Nanobody design against an activator of HSP90 ATPase

The target, Activator of HSP90 ATPase from Chryseobacterium: MEPITIKITILEPLQKVWDYFYHPKHIMKWNFATPNWHCPKASIDFRVGGHFNYRMECRDKSYGYDFAGTIEEIREKEYVRTKLTDGRTVEVFFNELDPEMTEIVQIFEPEHKYSREMQRMAWYAILDRFHKHVENAK

The starting nanobody, numbered sequentially along its chain: EVQLQASGGGLVQAGGSLRLSCAASRSISDYDAMGWYRQAPGKQRELVASITSDGDTKYPDSVKGRFAISRDNAENTVYLQMNSLKPEDTAVYYCNTKRKFMENFWGQGTQVTVSS

A model of the two together, with the target as the first chain:
């Protein structure tokens, strides 16, 4: 299935953006699309072949799922490729536009069950929550 | 997107039973889970039952063994069977849909009143 591309510009240095994107304590604060969901637990073994698992739950705990996979490639502060447990590929590019400005480009294979537009909006909402999180952190 | 209509509420004596229905305007198989909630005056809305698309169910201890959720995909309807009703079960009952990536979508409520 054709991948979906989303991107965002963040007014923060590349090192901070990189560190906040892959640190579990930060992931738990931004990795959800809508206020009725949250990410109560995150783990990541940040190395090629490492496993990650981000637990996604409705805040009332009535339903949840794991967003999980394996890291296939890391290029330090440039690029990460992961394979989700269902075989879908996610790629994340980090581009330094200047010393205080970083672009993230995220390319992901969509699920068949949900519309492409719904998935684009949801993945972008998560990325935008990340953007706001990193810019609001001291 | 989906319209949800809860019905089947009413007045019942303690120890009695009621069956609530939640009819959906589109296929309920498109959602990851469905839920029933209740809200008494001055209280927070609380979950009373949920059912996943695979048929797994959850109940809080306050209703476990007395309430049963079920689904009928052919009728696009989710049911809540309420047995051994207590005055404490008096509330407006709501249903919702759950779908990852999305806010929950809520229906209109139906009043259940349990008299002593």
């Amino acid at each position: 299935m054709e991948p979906i591309t989303i991107k965002i510009t963040i007014l923060e240095p590349l090192q901070k953006v990189w560190d906040y994107f892959y640190h579990p304590k930060h992931i738990m604060k931004w990795n959800f699309a809508t206020p009725n969901w949250h990410c109560p637990k995150a783990s990541i073994d940040f190395r090629v072949g490492g496993h990650f698992n981000y637990r996604m739950e409705c805040r009332d705990k009535s339903y949840g799922y794991d967003f999980a996979g394996t890291i296939e490639e890391i290029r330090e502060k440039e690029y990460v490729r992961t394979k989700l447990t269902d075989g879908r590929t996610v790629e994340v590019f980090f581009n330094e536009l200047d010393p205080e400005m970083t672009e993230i480009v995220q390319i992901f294979e969509p699920e068949h069950k949900y519309s492409r537009e719904m998935q684009r909006m949801a993945w972008y909402a998560i990325l935008d929550r990340f953007h706001k999180h990193v810019e609001n952190a001291k | 997107e989906v319209q949800l209509q809860a019905s089947g509420g009413g007045l019942v004596q303690a120890g009695g039973s009621l069956r609530l229905s939640c009819a959906a305007s589109r296929s309920i198989s498109d959602y990851d889970a469905m839920g029933w909630y209740r809200q008494a005056p001055g209280k927070q809305r609380e979950l009373v039952a949920s059912i996943t698309s695979d048929g797994d169910t959850k109940y809080p201890d306050s209703v476990k063994g007395r309430f049963a959720i079920s689904r009928d995909n052919a009728e696009n309807t989710v049911y809540l069977q309420m047995n051994s009703l207590k005055p404490e079960d008096t509330a407006v009952y709501y249903c919702n849909t759950k779908r990852k990536f999305m806010e929950n979508f809520w229906g209109q409520g139906t009043q259940v009143t349990v008299s002593s």

Every structure and binding outcome here came from computer prediction, not laboratory measurement.

Step 1. We begin with two swaps in the starting binder, D to P at position 32 in CDR1 and K to L at position 98 in CDR3. All told, this variant was predicted to bind far more weakly. D32 had formed a salt bridge with target K113, hydrogen-bonded to Y114 and rested against Y63, while K98 had hydrogen-bonded to target S62. Neither new side chain could supply those polar bonds, and no reliable pose emerged.

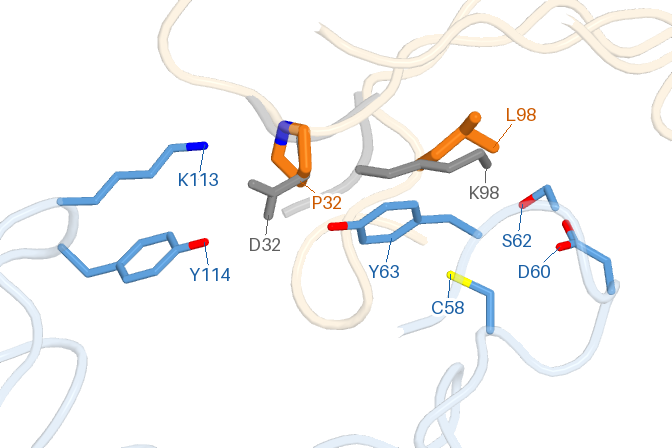
Binder D32P and K98L, laid onto the earlier pose near target S62, Y63, K113 and Y114, with old side chains gray, new ones orange and target residues blue. These views use one predicted model apiece and draw its polar contacts as dashes; the discussion ignores those that don't recur across predictions.

Step 2. Changing D to I at position 32 and K to M at position 98 made predicted binding far worse. Methionine has roughly lysine's reach without its charge, and isoleucine cannot pair with target K113. The pose was uncertain, perhaps because shape alone could not replace polar bonds.

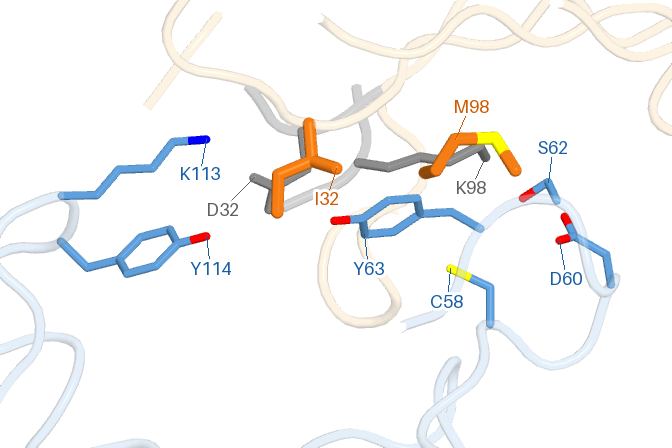
Binder K98M and D32I, laid onto the earlier pose near target D60, S62, K113 and Y114.

Step 3. Once D to I at position 32 was combined with N to T at position 104 in CDR3, the modelled interaction was severely undermined. N104 had hydrogen-bonded to target N36, and the variant found no convincing placement. Notice that binder K98 was intact this time, so suspicion fell on the recurring loss of D32.

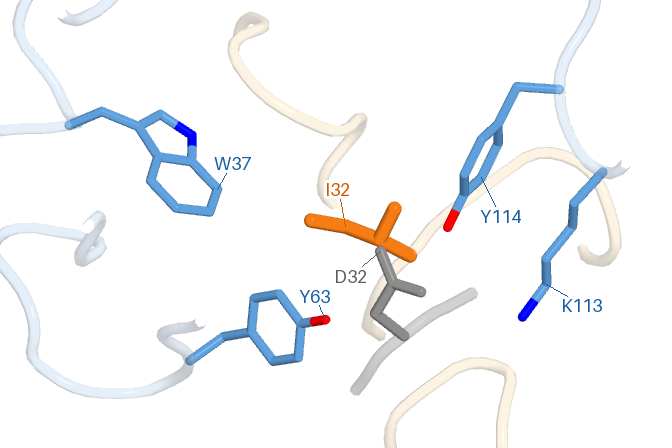
Binder D32I with target W37, Y63, K113 and Y114.

Step 4. Under M to Q at position 102 and E to T at position 103, both in CDR3, the predicted interface became neither stronger nor weaker. Q102 still lay against target M118 and kept the backbone hydrogen bond to W37, though not to N36. T103 kept target T34 but let go of N36. Elsewhere, binder K98 gained a salt bridge with target D60, and binder K100 left target W37. This stretch seemed tolerant, but the starting design remained the current lead.

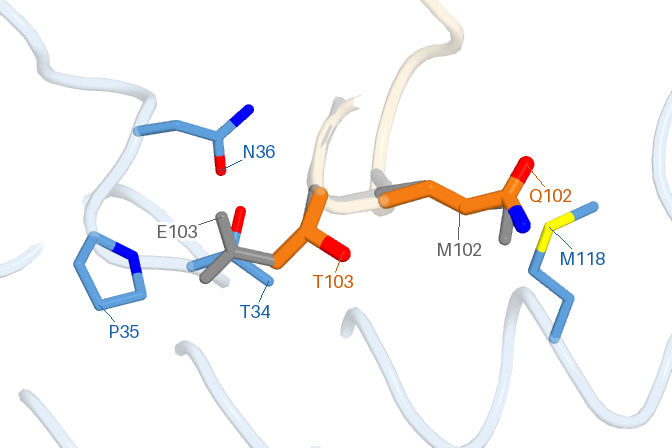
Binder M102Q and E103T with target T34, N36 and M118.

Step 5. Against the target, the form with D to E at position 30 in CDR1 and K to F at position 98 was predicted to perform worse than the current lead. D30 had only grazed target K113, whereas an aromatic ring at 98 gave up the hydrogen bond to target S62. That seemed the likelier cost, though there was no dependable pose to check.

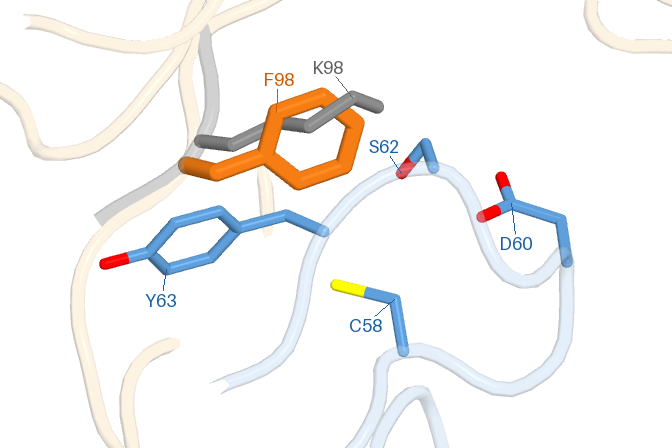
Binder K98F with target C58, D60, S62 and Y63.

Step 6. With S to A at position 50 in CDR2 and K to R at position 98, the binder was expected to bind more weakly. S50 had made only light contact with target S62, and the new pose was unresolved. Arginine kept the positive charge, so either its broader tip fitted poorly or the serine hydroxyl mattered more than it appeared to.

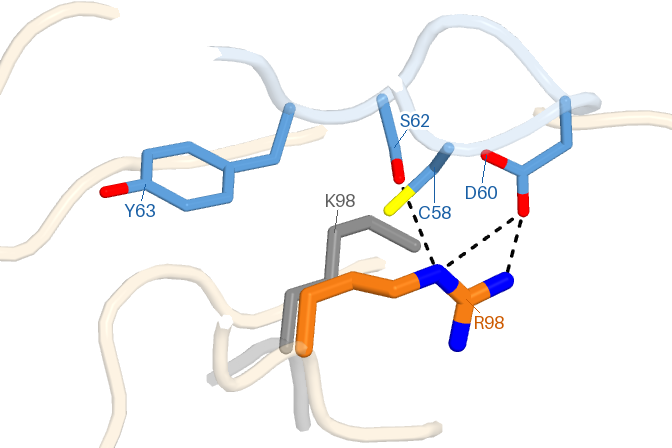
Binder K98R with target C58, D60, S62 and Y63.

Step 7. Swapping K to R at position 58 in CDR2 and R to N at position 99 in CDR3 made predicted binding far better. K58 had merely brushed target K61 and S62. R58 hydrogen-bonded to the K61 backbone, despite nearing the like charge of target R55. The shorter N99 kept target Y114 but released M118. Binder M102 moved from M118 to target M121 and A122, while binder K100 and E103 lost target W37 and T34, respectively. The new bond or the resettled loop may have helped, and this variant became the current lead.

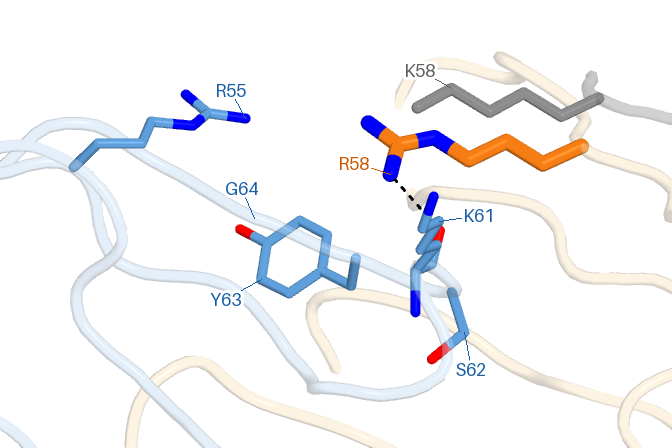
Binder K58R with target R55, K61 and S62.

Step 8. Once we had D to Y at position 32 and T to M at position 52 in CDR2, the computed interaction was badly weakened. Both original residues had nestled against target Y63. The larger replacements may have crowded it, besides forfeiting the salt bridge to target K113, but their placement was unclear.

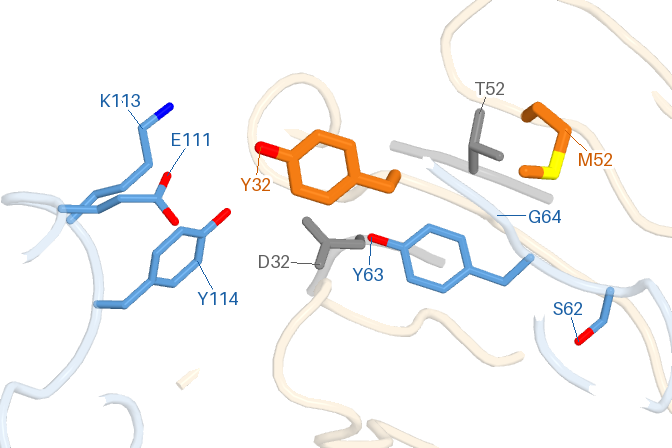
Binder D32Y and T52M with target Y63, K113 and Y114.

Step 9. Under R to K at position 58 and F to E at position 101 in CDR3, the predicted interface became much weaker. R58 had bonded to the target K61 backbone, and F101 had lain across target Y114, M118, Q119 and A122. Burying a carboxylate on that largely nonpolar patch would probably be costly, and no trustworthy pose was found.

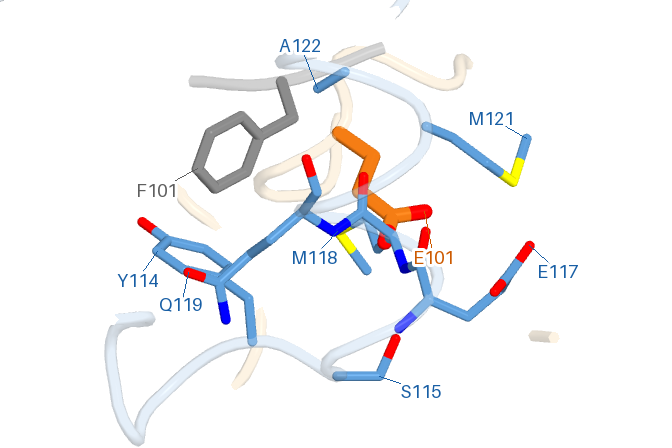
Binder F101E, laid onto the earlier pose near target Y114, M118, Q119 and A122.

Step 10. The form with R to K at position 58 and M to G at position 102 was predicted to outperform the current lead, and replaced it. K58 gave up the backbone bond but also the proximity to target R55. M102 had pressed against target T34, M121 and A122, whereas glycine only skimmed T34 and W37. The contacts did not explain the gain, though glycine may have eased the loop's turn. Since lysine was acceptable here, F101E looked the likelier culprit in step 9.

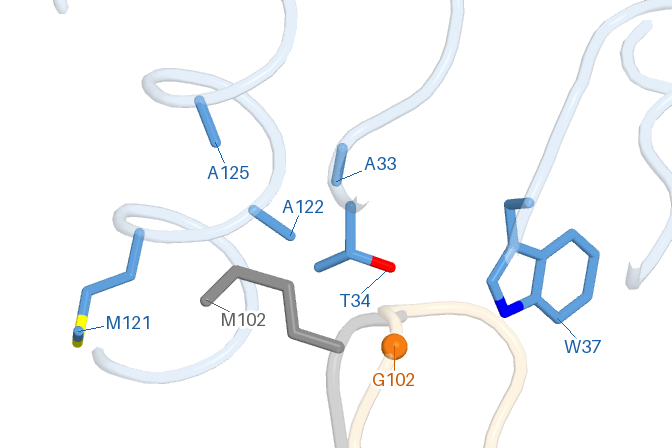
Binder M102G with target T34, W37, M121 and A122.

Step 11. All told, the variant with A to P at position 33 in CDR1 and K to S at position 100 in CDR3 was predicted to bind far more weakly. Binder A33 had touched target Y63. K100 had stretched along target Y65 and Y114 to a salt bridge with E111, despite nearby R88. Serine lacked that length and charge, and proline may have distorted CDR1. The pose was left in doubt.

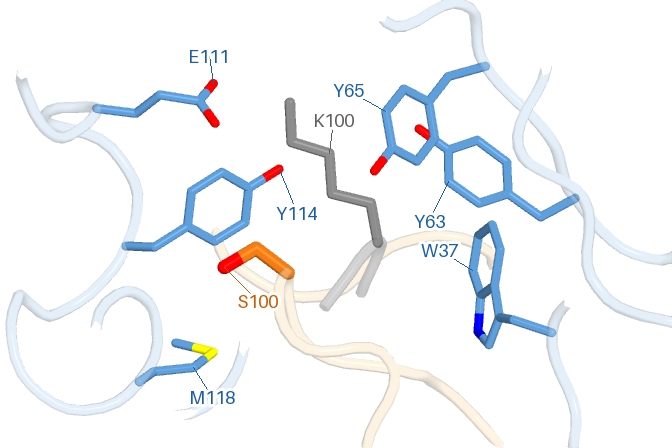
Binder K100S, laid onto the earlier pose near target Y65, E111 and Y114.

Step 12. Changing D to V at position 32 and S to K at position 50 made expected binding far worse. By now S50 hydrogen-bonded to the backbone of target S62, a close approach that might not accommodate lysine. Valine, meanwhile, offered no charge to target K113. No credible arrangement emerged.

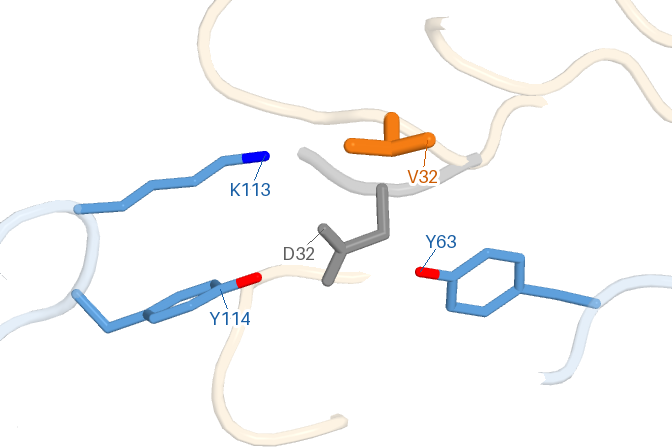
Binder D32V, laid onto the earlier pose near target Y63, K113 and Y114.

Step 13. Once T to S at position 52 and S to D at position 53 were made in CDR2, the predicted interaction was strengthened. S52 still met target Y63 without threonine's methyl group. S53 had lacked a steady partner, but D53 formed a salt bridge with target K113, and binder K58 settled against target S62. A second acid beside K113 was a plausible reason for the gain, although neither swap was tested alone. Both were carried into the current lead.

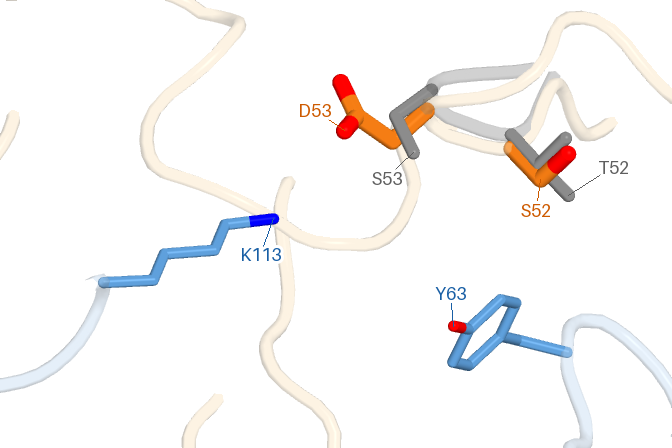
Binder T52S and S53D with target Y63 and K113.

Step 14. Under S to Q at position 50 and N to A at position 99, the modelled interface became far weaker. Q50 kept serine's contacts with target S62. A99 gained a backbone hydrogen bond to target W37, which N99 had hardly reached, and binder N104 bonded to target N36. But binder S52 lost target Y63, binder K58 lost target S62, and binder K98 lost the salt bridge it had by then formed with target D60. The longer glutamine may have pushed that target loop away.

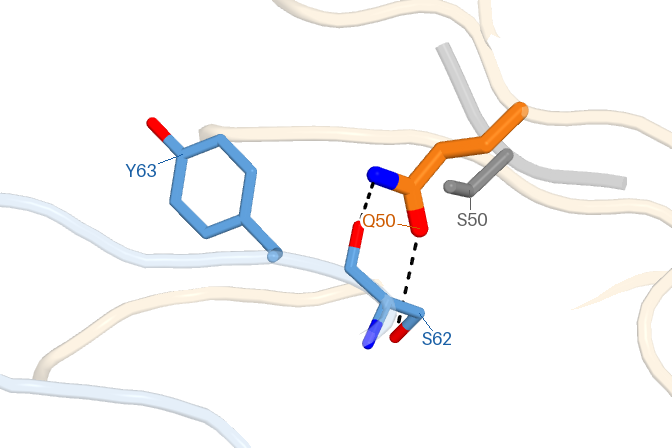
Binder S50Q with target S62 and Y63.

Step 15. The form with D to W at position 32 and F to W at position 101 was predicted to perform far worse than the current lead. W101 kept phenylalanine's partners and added target E111, and binder K98 reached target C58. W32, however, lost target K113 and Y63 and only grazed Y114. Binder Y31 also lost its backbone bond to K113, and binder K58 left target S62. Extra aromatic surface apparently could not make up for the disrupted CDR1 contacts.

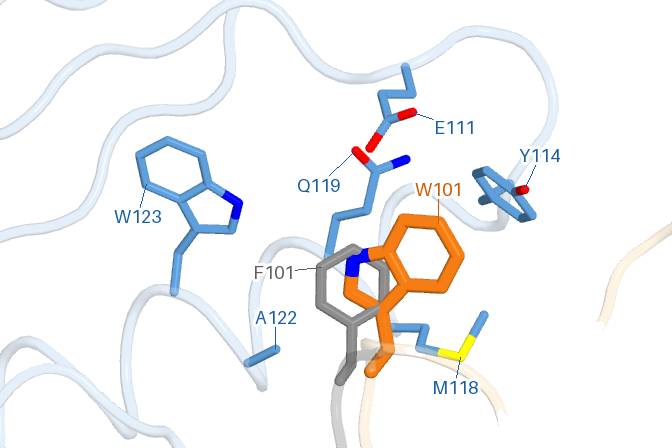
Binder F101W with target E111, Y114, M118, Q119 and A122.

Step 16. With S to E at position 50 and K to W at position 100, the binder was expected to bind much more weakly. Glutamate put bulk and charge where serine had met the target S62 backbone, and tryptophan could not form a salt bridge with target E111. Either change might explain why the pose became unreliable.

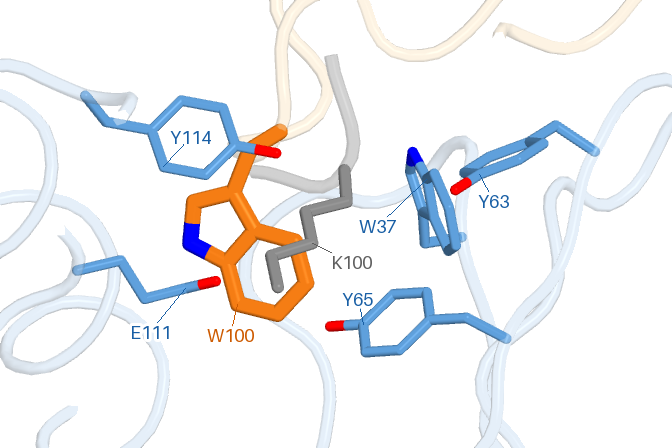
Binder K100W, laid onto the earlier pose near target Y65, E111 and Y114.

Step 17. Swapping Y to D at position 31 in CDR1 and S to Q at position 50 made predicted binding far worse. Y31 had bonded to target K113 through the backbone, so that contact did not obviously require tyrosine. The shared glutamine from step 14 was a suspect, but with no clear pose the cause remained open.

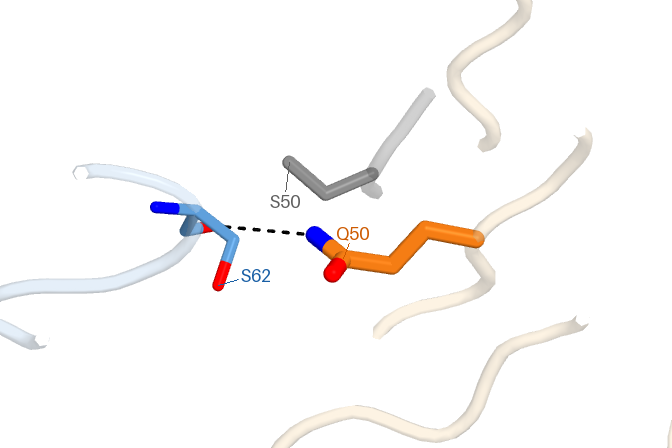
Binder S50Q with target S62.

Step 18. Once D to M at position 32 and F to Q at position 101 were made, the computed interaction was greatly undermined, and the pose was uncertain. Methionine removed the acid facing target K113, and glutamine removed the ring covering target Y114, M118, Q119 and A122. Two likely anchors had gone together.

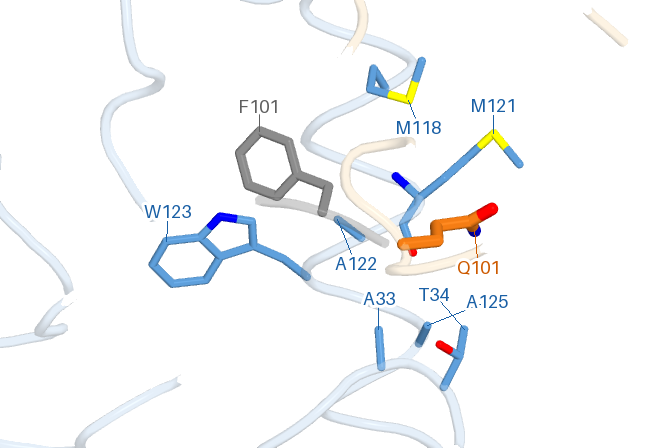
Binder F101Q with target M118, A122 and W123.

The best design overall came from step 13: EVQLQASGGGLVQAGGSLRLSCAASRSISDYDAMGWYRQAPGKQRELVASISDDGDTKYPDSVKGRFAISRDNAENTVYLQMNSLKPEDTAVYYCNTKNKFGENFWGQGTQVTVSS

It carried T to S at position 52, S to D at position 53, R to N at position 99 and M to G at position 102, with position 58 back to lysine. It was predicted to bind far better than the start, with a confidently modelled interface.

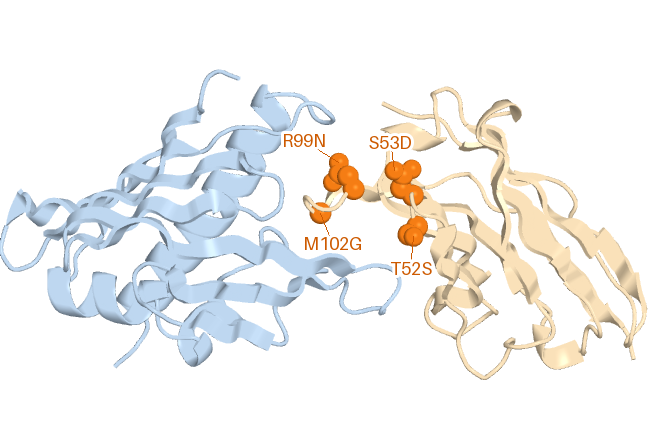
The whole final complex, with the target pale blue, the binder pale orange and side chains that differ from the start as orange spheres.

So what did this target want from a binder? Because swaps came in pairs, each preference is an inference. The predictions favored acids facing target K113, at binder positions 32 and 53, and every variant that replaced D32 fared far worse. They favored lysines at binder 98, for target D60 and S62, and at binder 100, to reach past target Y65 and Y114 to E111. They also favored an aromatic ring at binder 101, over target Y114, M118, Q119 and A122.

Along the target loop from D60 to Y63, the predictions favored small side chains at binder 33, 50 and 52, supported by K58 and framework residues Y37 and L47. Binder 99 and 102 did well as asparagine and glycine, with little direct contact. They argued against trading the charged anchors for hydrophobic residues, enlarging position 50, or putting a polar side chain in place of F101.